Tuning an antibody Fv against a Mobiluncus Fic family protein

The target is a Fic family protein from Mobiluncus, possibly just one domain of it. The site is a helical face rich in charged side chains, bordered by loops and a tyrosine-bearing helix. All structures and binding effects here are computed, so however plausible they look, none has been measured.

Target sequence: MLLIRLGGHDPSPPQVTTQVERLLEKLKAGQELSAKELIDSLRLASCAYFRKAYMVPALESGLIGMTIPDKPQS

Starting Fv: VH: EVQLLESGGGLVQPGGSLRLSCAASGFTISDRRMAWVRQAPGKGLEWVSRILASPDLTHYADSVKGRFTISRDNSKNTLYLQMNSLRAEDTAVYYCAGEEYIPVPGPDPDSYKYEVHWGQGTLVTVSS VL: DIQMTQSPSSLSASVGDRVTITCRASQSVYKNLAWYQQKPGKAPKLLIYKASSLQTGVPSRFSGSGSGTEFSLTISGLQPDDFATYYCQQLFRPPYTFGQGTKVEIK

Structure prediction before any mutation:
């Protein structure tokens, strides 16, 4: 399971979209949320739409990152 | 009642500076994207700048980039626009706006209501 | 930057007419487009968001359509209150640019 959080210090200055901005506004500093939690909070119709319009562009912008929660950091 | 009230406009010479304020009441700016939009006399609307609700990520129109700075003070519920190196073409009424995307049930893949509240504007005149 | 081009720049119409204003984007904005009405000395008023969603309190004679790069605002049965300037704005990618406006005047 992958979790989504606000990104670190290394973004290139990519173009962002309104969807990316809405995603960023759902994440508090240090918060990690699953794709399902974000889809539910944004009330999106599908995981596929979330990935295409929100997650992939946000990852490419460097403004979010993903983590694997099974490490001792729990 | 929701109110956004701009202030700080006036007459300034080219190369000068002004700081605009947008005081909000009945409206919490820390929960909203905040924007500045300007309109030169007799002309159309021009988007100037935006700051996200969280994080404080900013963006500027090319025409003002490097000269204008958007900021806010959440404790005063006030948005600012610092304008430096002013030019004649910056002459305009400056509006502040607060925006919100509210997720709602609906048939679209991305169902939301878009809300926007506008101030009444403040006039900036840049002339010799 | 995404350029927004409105047409016509102005039009004259009579009460009861159907008018259509178009807006073209230089690249796809999908459905991220808003329409505003502005009267002299006033702030803009939101009419349509998401290309075709009618804002609460806006009369149903206003409708919007389109996606991608081509959009239109239609007023069916023009009323005296509708003589104003209309703007489109793309809300997809900053800078969130406006069209240059369309003035609707009484004939």
């Amino acid at each position: 399971m992958l979790l989504i959080r606000l990104g670190g210090h290394d973004p290139s200055p990519p173009q962002v979209t309104t969807q990316v901005e809405r995603l960023l506004e759902k994440l508090k500093a240090g918060q990690e949320l699953s794709a399902k939690e974000l889809i539910d909070s944004l009330r999106l119709a599908s995981c596929a739409y979330f990935r295409k319009a929100y997650m992939v562009p946000a990852l490419e912008s460097g403004l979010i990152g993903m983590t694997i929660p099974d490490k001792p950091q729990s | 009642e929701v109110q956004l009230l701009e202030s700080g406009g006036g007459l300034v010479q080219p190369g000068g500076s002004l700081r605009l304020s947008c005081a909000a009441s009945g409206f919490t700016i820390s929960d909203r994207r905040m924007a500045w939009v300007r309109q030169a006399p007799g002309k159309g609307l021009e988007w100037v700048s935006r700051i996200l609700a969280s994080p404080d990520l900013t963006h500027y129109a090319d025409s003002v980039k490097g000269r204008f700075t958007i900021s806010r003070d959440n404790s005063k519920n006030t948005l600012y626009l610092q304008m430096n190196s002013l030019r004649a073409e910056d002459t305009a009424v400056y509006y502040c706006a607060g925006e919100e995307y509210i997720p709602v049930p609906g048939p679209d893949p991305d169902s939301y209501k878009y809300e926007v509240h506008w101030g009444q504007g403040t006039l900036v005149t840049v002339s010799s | 930057d995404i350029q927004m081009t409105q047409s016509p720049s102005s039009l004259s119409a009579s009460v009861g007419d159907r008018v259509t204003i178009t807006c073209r984007a230089s690249q796809s904005v999908y459905k991220n487009l808003a329409w505003y009405q502005q009267k002299p000395g006033k702030a803009p008023k939101l009419l349509i968001y998401k290309a075709s969603s009618l804002q609460t309190g806006v009369p149903s004679r206003f409708s919007g359509s389109g996606s991608g790069t081509e959009f239109s605002l239609t007023i069916s049965g023009l009323q005296p209150d509708d003589f104003a300037t209309y703007y489109c704005q793309q809300l997809f990618r900053p800078p969130y640019t406006f069209g240059q406006g369309t003035k609707v005047e009484i004939k």

Numbering runs sequentially along each chain. At the start, heavy-chain Arg33 and Arg50 pair with target Glu21, Arg33 also reaches Glu25, and heavy-chain Asp110 pairs with target Arg22. Light-chain CDR3 lies along target Val16 to Thr18. Each candidate is built on and compared with the incumbent, the best design so far.

Heavy-chain Arg33Ile + light-chain Pro94Trp greatly weakens predicted binding. Arg33 had salt bridges to target Glu21 and Glu25, and Pro94 rested on Val16. The candidate has no reliable pose, so lost charge and added bulk are both only suspects.

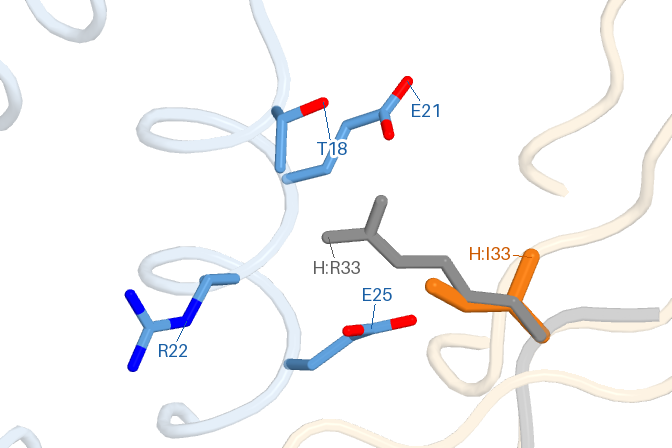
Heavy-chain Arg33Ile laid onto the earlier pose near target Glu21 and Glu25, with the old side chain gray, the new one orange and target residues blue. Throughout, dashed lines are the polar contacts of just the one model drawn; the text follows the consensus of the predictions, so the two can differ.

Against the incumbent, heavy-chain Leu52Arg + Tyr101Trp + light-chain Asn32Thr confers much poorer predicted binding. Leu52 lay against target Glu21, Leu24 and Glu25, Tyr101 against Thr18 and Arg22, and Asn32 only grazed Gln19. No trustworthy pose emerges to show which swap hurts.

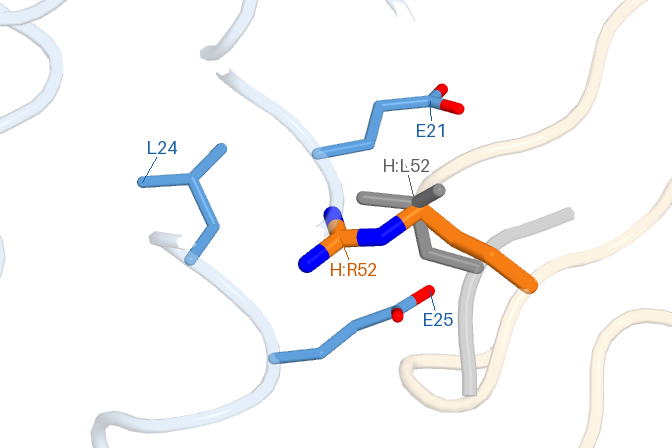
Heavy-chain Leu52Arg beside target Glu21, Leu24 and Glu25.

Heavy-chain Tyr101Trp + Pro109Tyr + light-chain Tyr96His is predicted to weaken binding. Trp101 keeps the old packing, and Tyr109 adds packing on target Ala45 and Ser46. His96, however, hardly reaches Glu21, whereas Tyr96 hydrogen-bonded to both it and Thr18. That loss plausibly outweighs the gain.

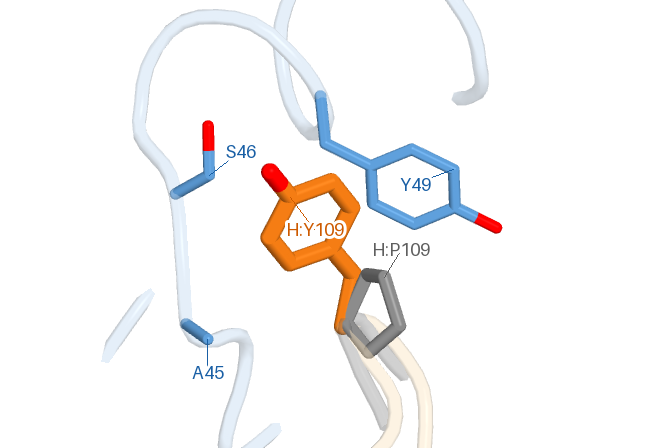
Heavy-chain Pro109Tyr with target Ala45, Ser46 and Tyr49.

With heavy-chain Leu52Phe + Ser54Gly, the modelled interface binds worse. Phe52 still meets target Glu21 and Leu24 but gives up Glu25, while position 54 is marginal either way. Light-chain Tyr96 also loses its Thr18 hydrogen bond and Glu21 packing, suggesting a disturbance beyond the edited loop.

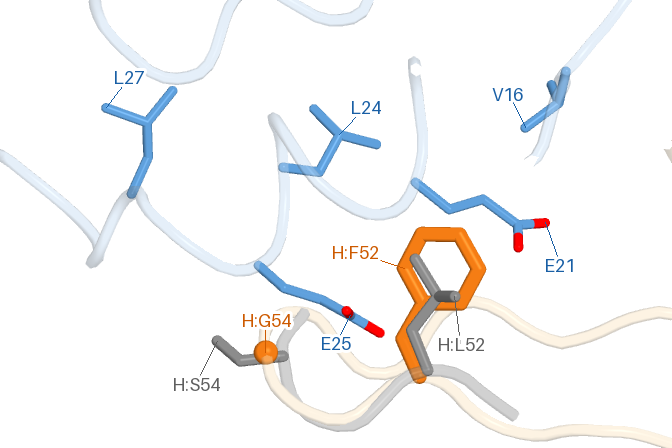
Heavy-chain Leu52Phe + Ser54Gly near target Glu21, Leu24 and Glu25.

Heavy-chain Tyr101Trp + Pro103Phe + Ser111Arg is predicted to be highly detrimental to binding. Pro103 sat on target Leu42 and Arg43, which Ser111 brushed. Three larger side chains may crowd CDR3, with Arg111 perhaps repelled by Arg43, but there is no dependable pose to check.

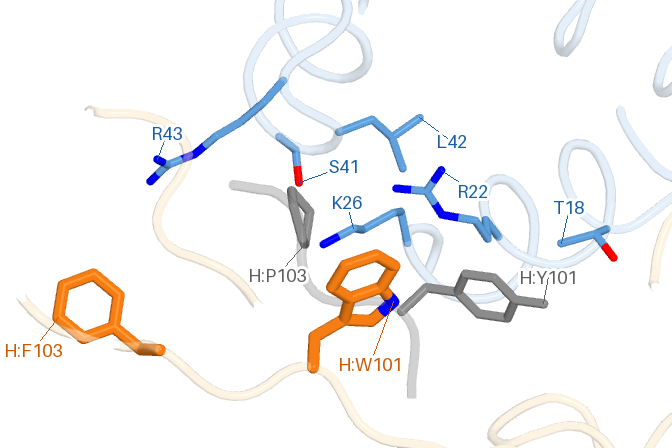
Heavy-chain Tyr101Trp + Pro103Phe laid onto the earlier pose near target Arg22, Leu42 and Arg43.

Heavy-chain Tyr101Arg + light-chain Arg93Ser + Pro94Leu leaves the computed stability of the complex about unchanged. The pose differs, though. Arg101 trades packing on target Thr18 and Arg22 for a Glu21 salt bridge and a hydrogen bond to the Val16 backbone. The light-chain pair moves from around Val16 to skim His9 and Asp10. The incumbent stays.

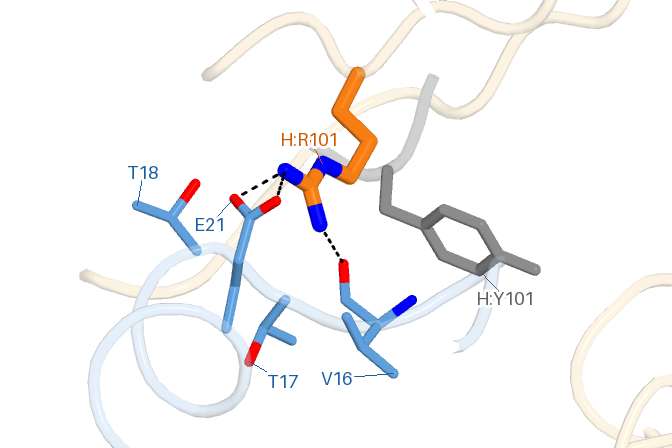
Heavy-chain Tyr101Arg near target Val16 and Glu21, with the old binder laid onto the new pose.

Heavy-chain Arg33Asn + Val104Glu sharply weakens predicted binding, and no convincing pose remains. Val104 had only brushed target Arg43, so I suspect Asn33, which is too short and lacks the charge to replace the two glutamate salt bridges.

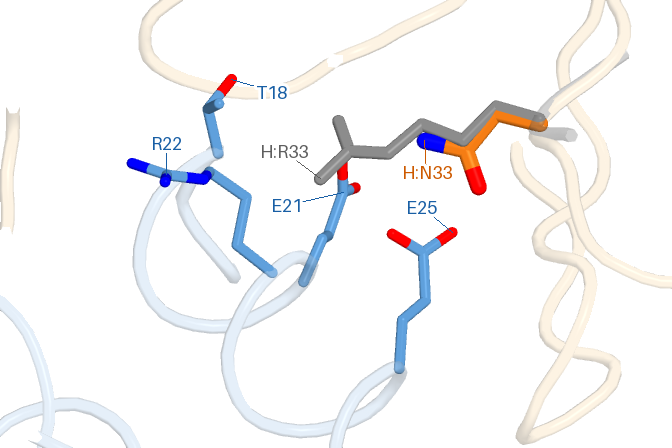
Heavy-chain Arg33Asn laid onto the earlier pose near target Glu21 and Glu25.

Judged against the incumbent, heavy-chain Pro103Tyr + Asp108Trp + light-chain Phe92Gln confers greatly diminished predicted binding. Pro103 packed on target Leu42 and Arg43, Asp108 grazed Ala45, and Phe92 covered Thr17. The pose is too uncertain to assign blame, although this is another loss involving an aromatic at 103.

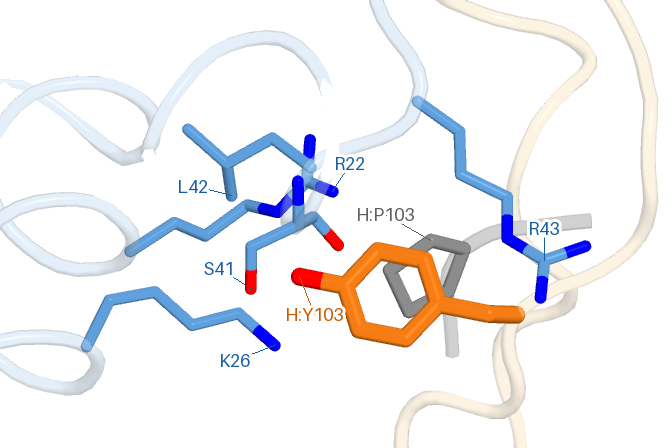
Heavy-chain Pro103Tyr laid onto the earlier pose near target Leu42 and Arg43.

Heavy-chain Pro55Val + light-chain Phe92Tyr + Pro94Ala is predicted to strengthen binding, and becomes the incumbent. Position 55 shifts from target Leu24 to Leu6, another hydrophobic partner for valine. Tyr92 keeps the Thr17 packing and the backbone hydrogen bond with Thr18, while Ala94 eases off Val16.

Around them, Thr18 exchanges hydrogen bonds with light-chain Leu91 and Tyr96 for ones with heavy-chain Arg33 and Tyr101, and heavy-chain Leu57 picks up target Pro13. The gain may come from this resettling, and no single swap can claim it.

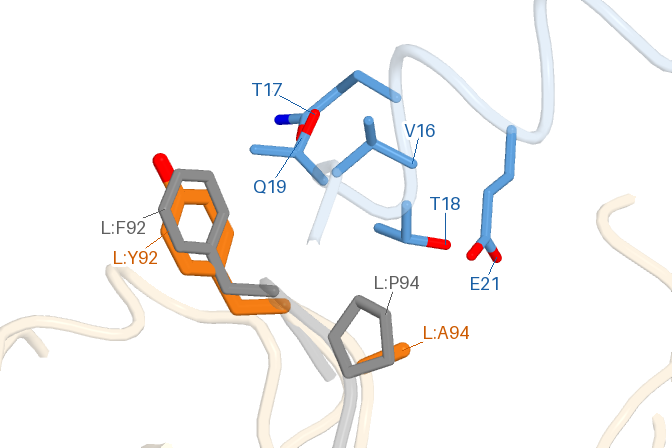
Light-chain Phe92Tyr + Pro94Ala along target Val16, Thr17 and Thr18.

With heavy-chain Leu52Ile + Tyr101Trp + light-chain Tyr92Phe, the modelled interface binds far worse. Phe92 keeps the same contacts, but Ile52 loses target Leu24, and Trp101 merely packs on Thr18 where tyrosine hydrogen-bonded. Heavy-chain Arg33 also loses its Glu25 salt bridge and its packing on both glutamates, a likely part of the cost.

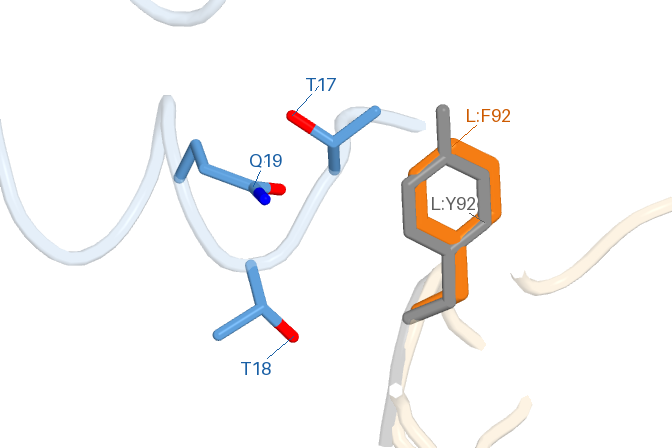
Light-chain Tyr92Phe beside target Thr17, Thr18 and Gln19.

Heavy-chain Ile29Val + Val104Thr is predicted to be roughly neutral for binding, and is not kept. Position 29 has no lasting target contact, and threonine at 104 skims Arg43 just as the similarly shaped valine does.

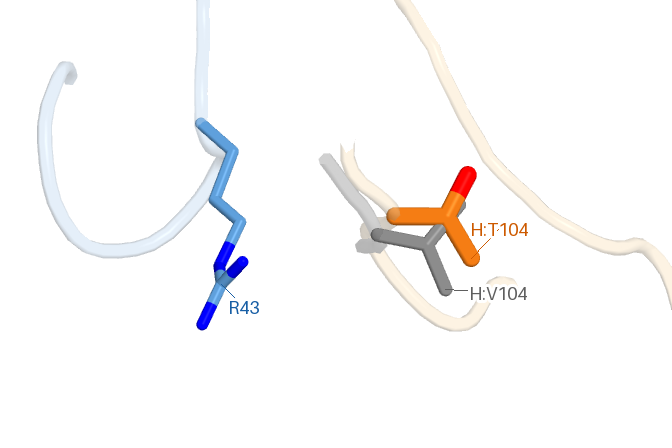
Heavy-chain Val104Thr near target Arg43.

Heavy-chain Pro109Leu + light-chain Tyr96Lys stabilizes the modelled complex and takes over as incumbent. Leu109 preserves the packing on target Tyr49 and the backbone hydrogen bond with Ala45. Lys96 replaces tyrosine's packing on Thr18 and Glu21, and its Glu21 hydrogen bond, with a Glu21 salt bridge. Heavy-chain Arg33 lets go of Thr18.

A long cationic side chain suits that carboxylate, which the shorter histidine hardly reached. This is the likelier explanation, though the swaps are not tested separately.

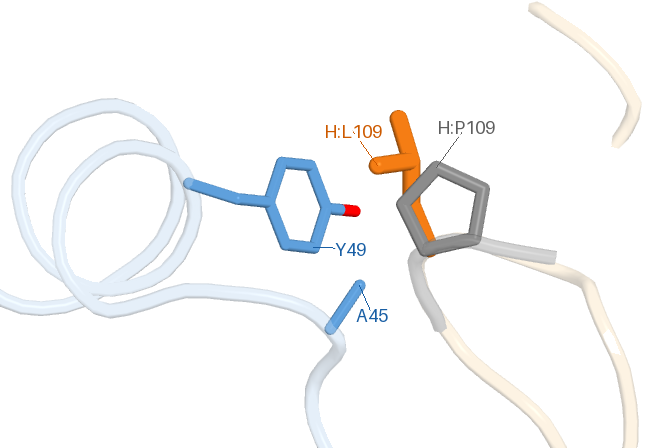
Heavy-chain Pro109Leu with target Ala45 and Tyr49.

Heavy-chain Val104Thr + Asp108Glu leaves predicted binding essentially unchanged, so the incumbent stands. Both conservative swaps sit at the rim, in glancing contact with target Arg43 and Ala45 respectively, before and after.

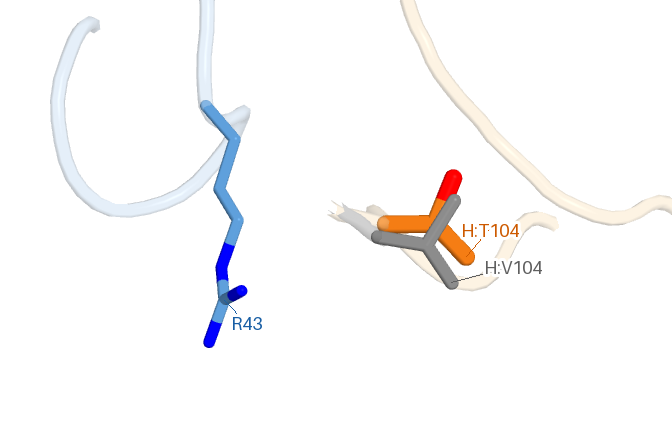
Heavy-chain Val104Thr beside target Arg43.

Relative to the incumbent, heavy-chain Tyr101Asp + Ser111Asn confers improved predicted binding and is carried forward. Asp101 gives up tyrosine's hydrogen bond to target Thr18, but still packs on Arg22 and now forms a salt bridge with it. Asn111 loses serine's faint contact with Arg43, and heavy-chain Leu109 loses its backbone bond with Ala45. The new charge pair is the most plausible benefit, though Asn111 could act through loop shape.

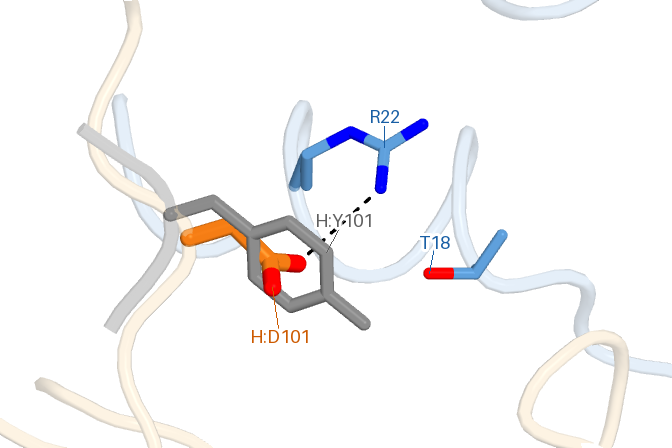
Heavy-chain Tyr101Asp with target Thr18 and Arg22.

Heavy-chain Arg50Thr + Leu52Phe is predicted to weaken binding. Thr50 cannot maintain the salt bridge to target Glu21. Phe52 gains Val16 but again leaves Glu25, which also loses its hydrogen bond to the heavy-chain Ala53 backbone. New bonds from heavy-chain Asp31 to target Lys28, and from light-chain Arg93 and Ala94 to the Gln15 and Val16 backbone, apparently fail to compensate.

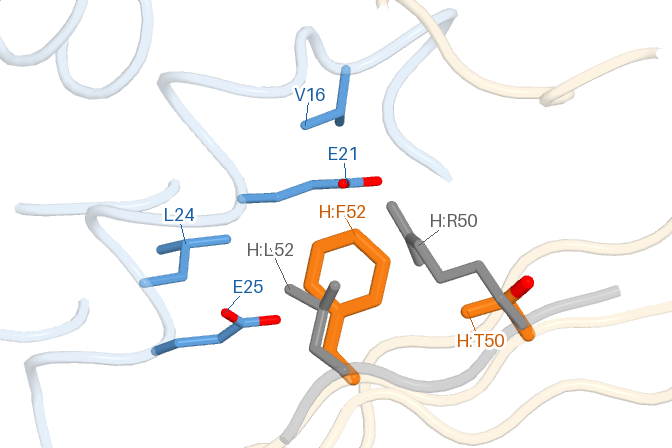
Heavy-chain Arg50Thr + Leu52Phe near target Val16, Glu21, Leu24 and Glu25.

With heavy-chain Arg33Met + Asp101Asn, the modelled interface binds worse. Met33 still packs on target Glu21 and Asn101 on Arg22, but their three salt bridges are gone. Glu25 also loses its packing with heavy-chain Leu52 and its hydrogen bond with Ala53, while Leu109 regains its bond to target Ala45. Since the replacements are broadly similar in size, charge is probably what is missing.

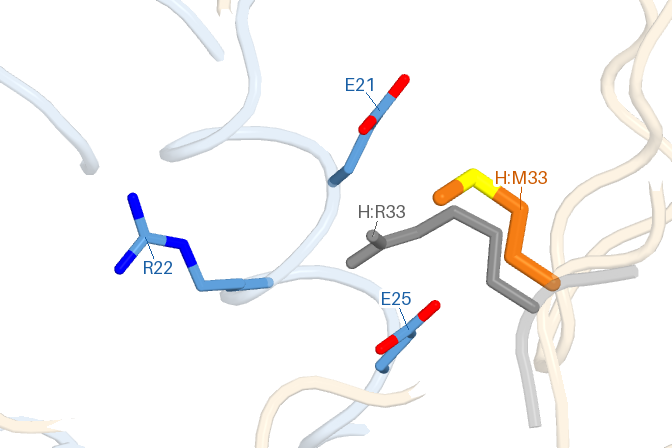
Heavy-chain Arg33Met near target Glu21, Arg22 and Glu25.

The best design overall carries heavy-chain Pro55Val + Tyr101Asp + Pro109Leu + Ser111Asn and light-chain Phe92Tyr + Pro94Ala + Tyr96Lys. It is predicted to bind far better than the start, with a confidently modelled interface.

Final Fv: VH: EVQLLESGGGLVQPGGSLRLSCAASGFTISDRRMAWVRQAPGKGLEWVSRILASVDLTHYADSVKGRFTISRDNSKNTLYLQMNSLRAEDTAVYYCAGEEDIPVPGPDLDNYKYEVHWGQGTLVTVSS VL: DIQMTQSPSSLSASVGDRVTITCRASQSVYKNLAWYQQKPGKAPKLLIYKASSLQTGVPSRFSGSGSGTEFSLTISGLQPDDFATYYCQQLYRAPKTFGQGTKVEIK

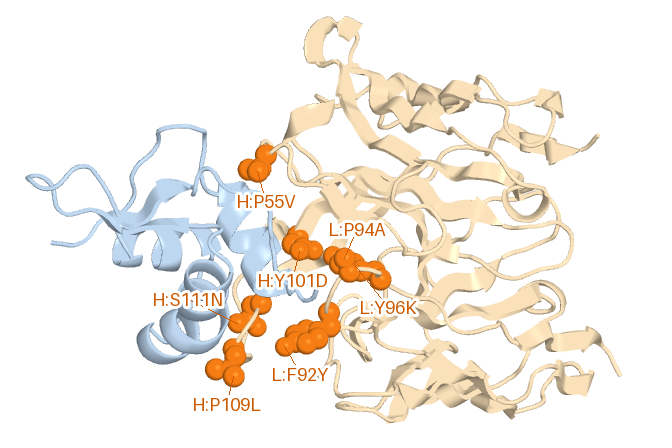
The final complex, with the target pale blue, the binder pale orange and side chains that differ from the start as orange spheres.

For this target, the predictions favor matching the charges on its central helix. Target Glu21 takes heavy-chain Arg33 and Arg50 plus light-chain Lys96, with Arg33 also serving Glu25. Target Arg22 takes aspartates at heavy-chain 101 and 110, the latter also hydrogen-bonding to target Tyr49 and Tyr54.

Around that core, they favor modest nonpolar side chains on the heavy chain: Leu52 against target Leu24 and the glutamates, Val55 on Leu6, Pro103 on Leu42 and Arg43, and Leu109 on Tyr49. An aromatic at light-chain 92 covers target Thr17, while heavy-chain 29, 104 and 108 tolerate conservative swaps.

They argue against removing the charge at heavy-chain 33 or 50, replacing Leu52, or putting tryptophan at 101 or an aromatic at 103. Each of those appears only in losing candidates, but always alongside other swaps, so treat them as warnings whose individual costs are unknown.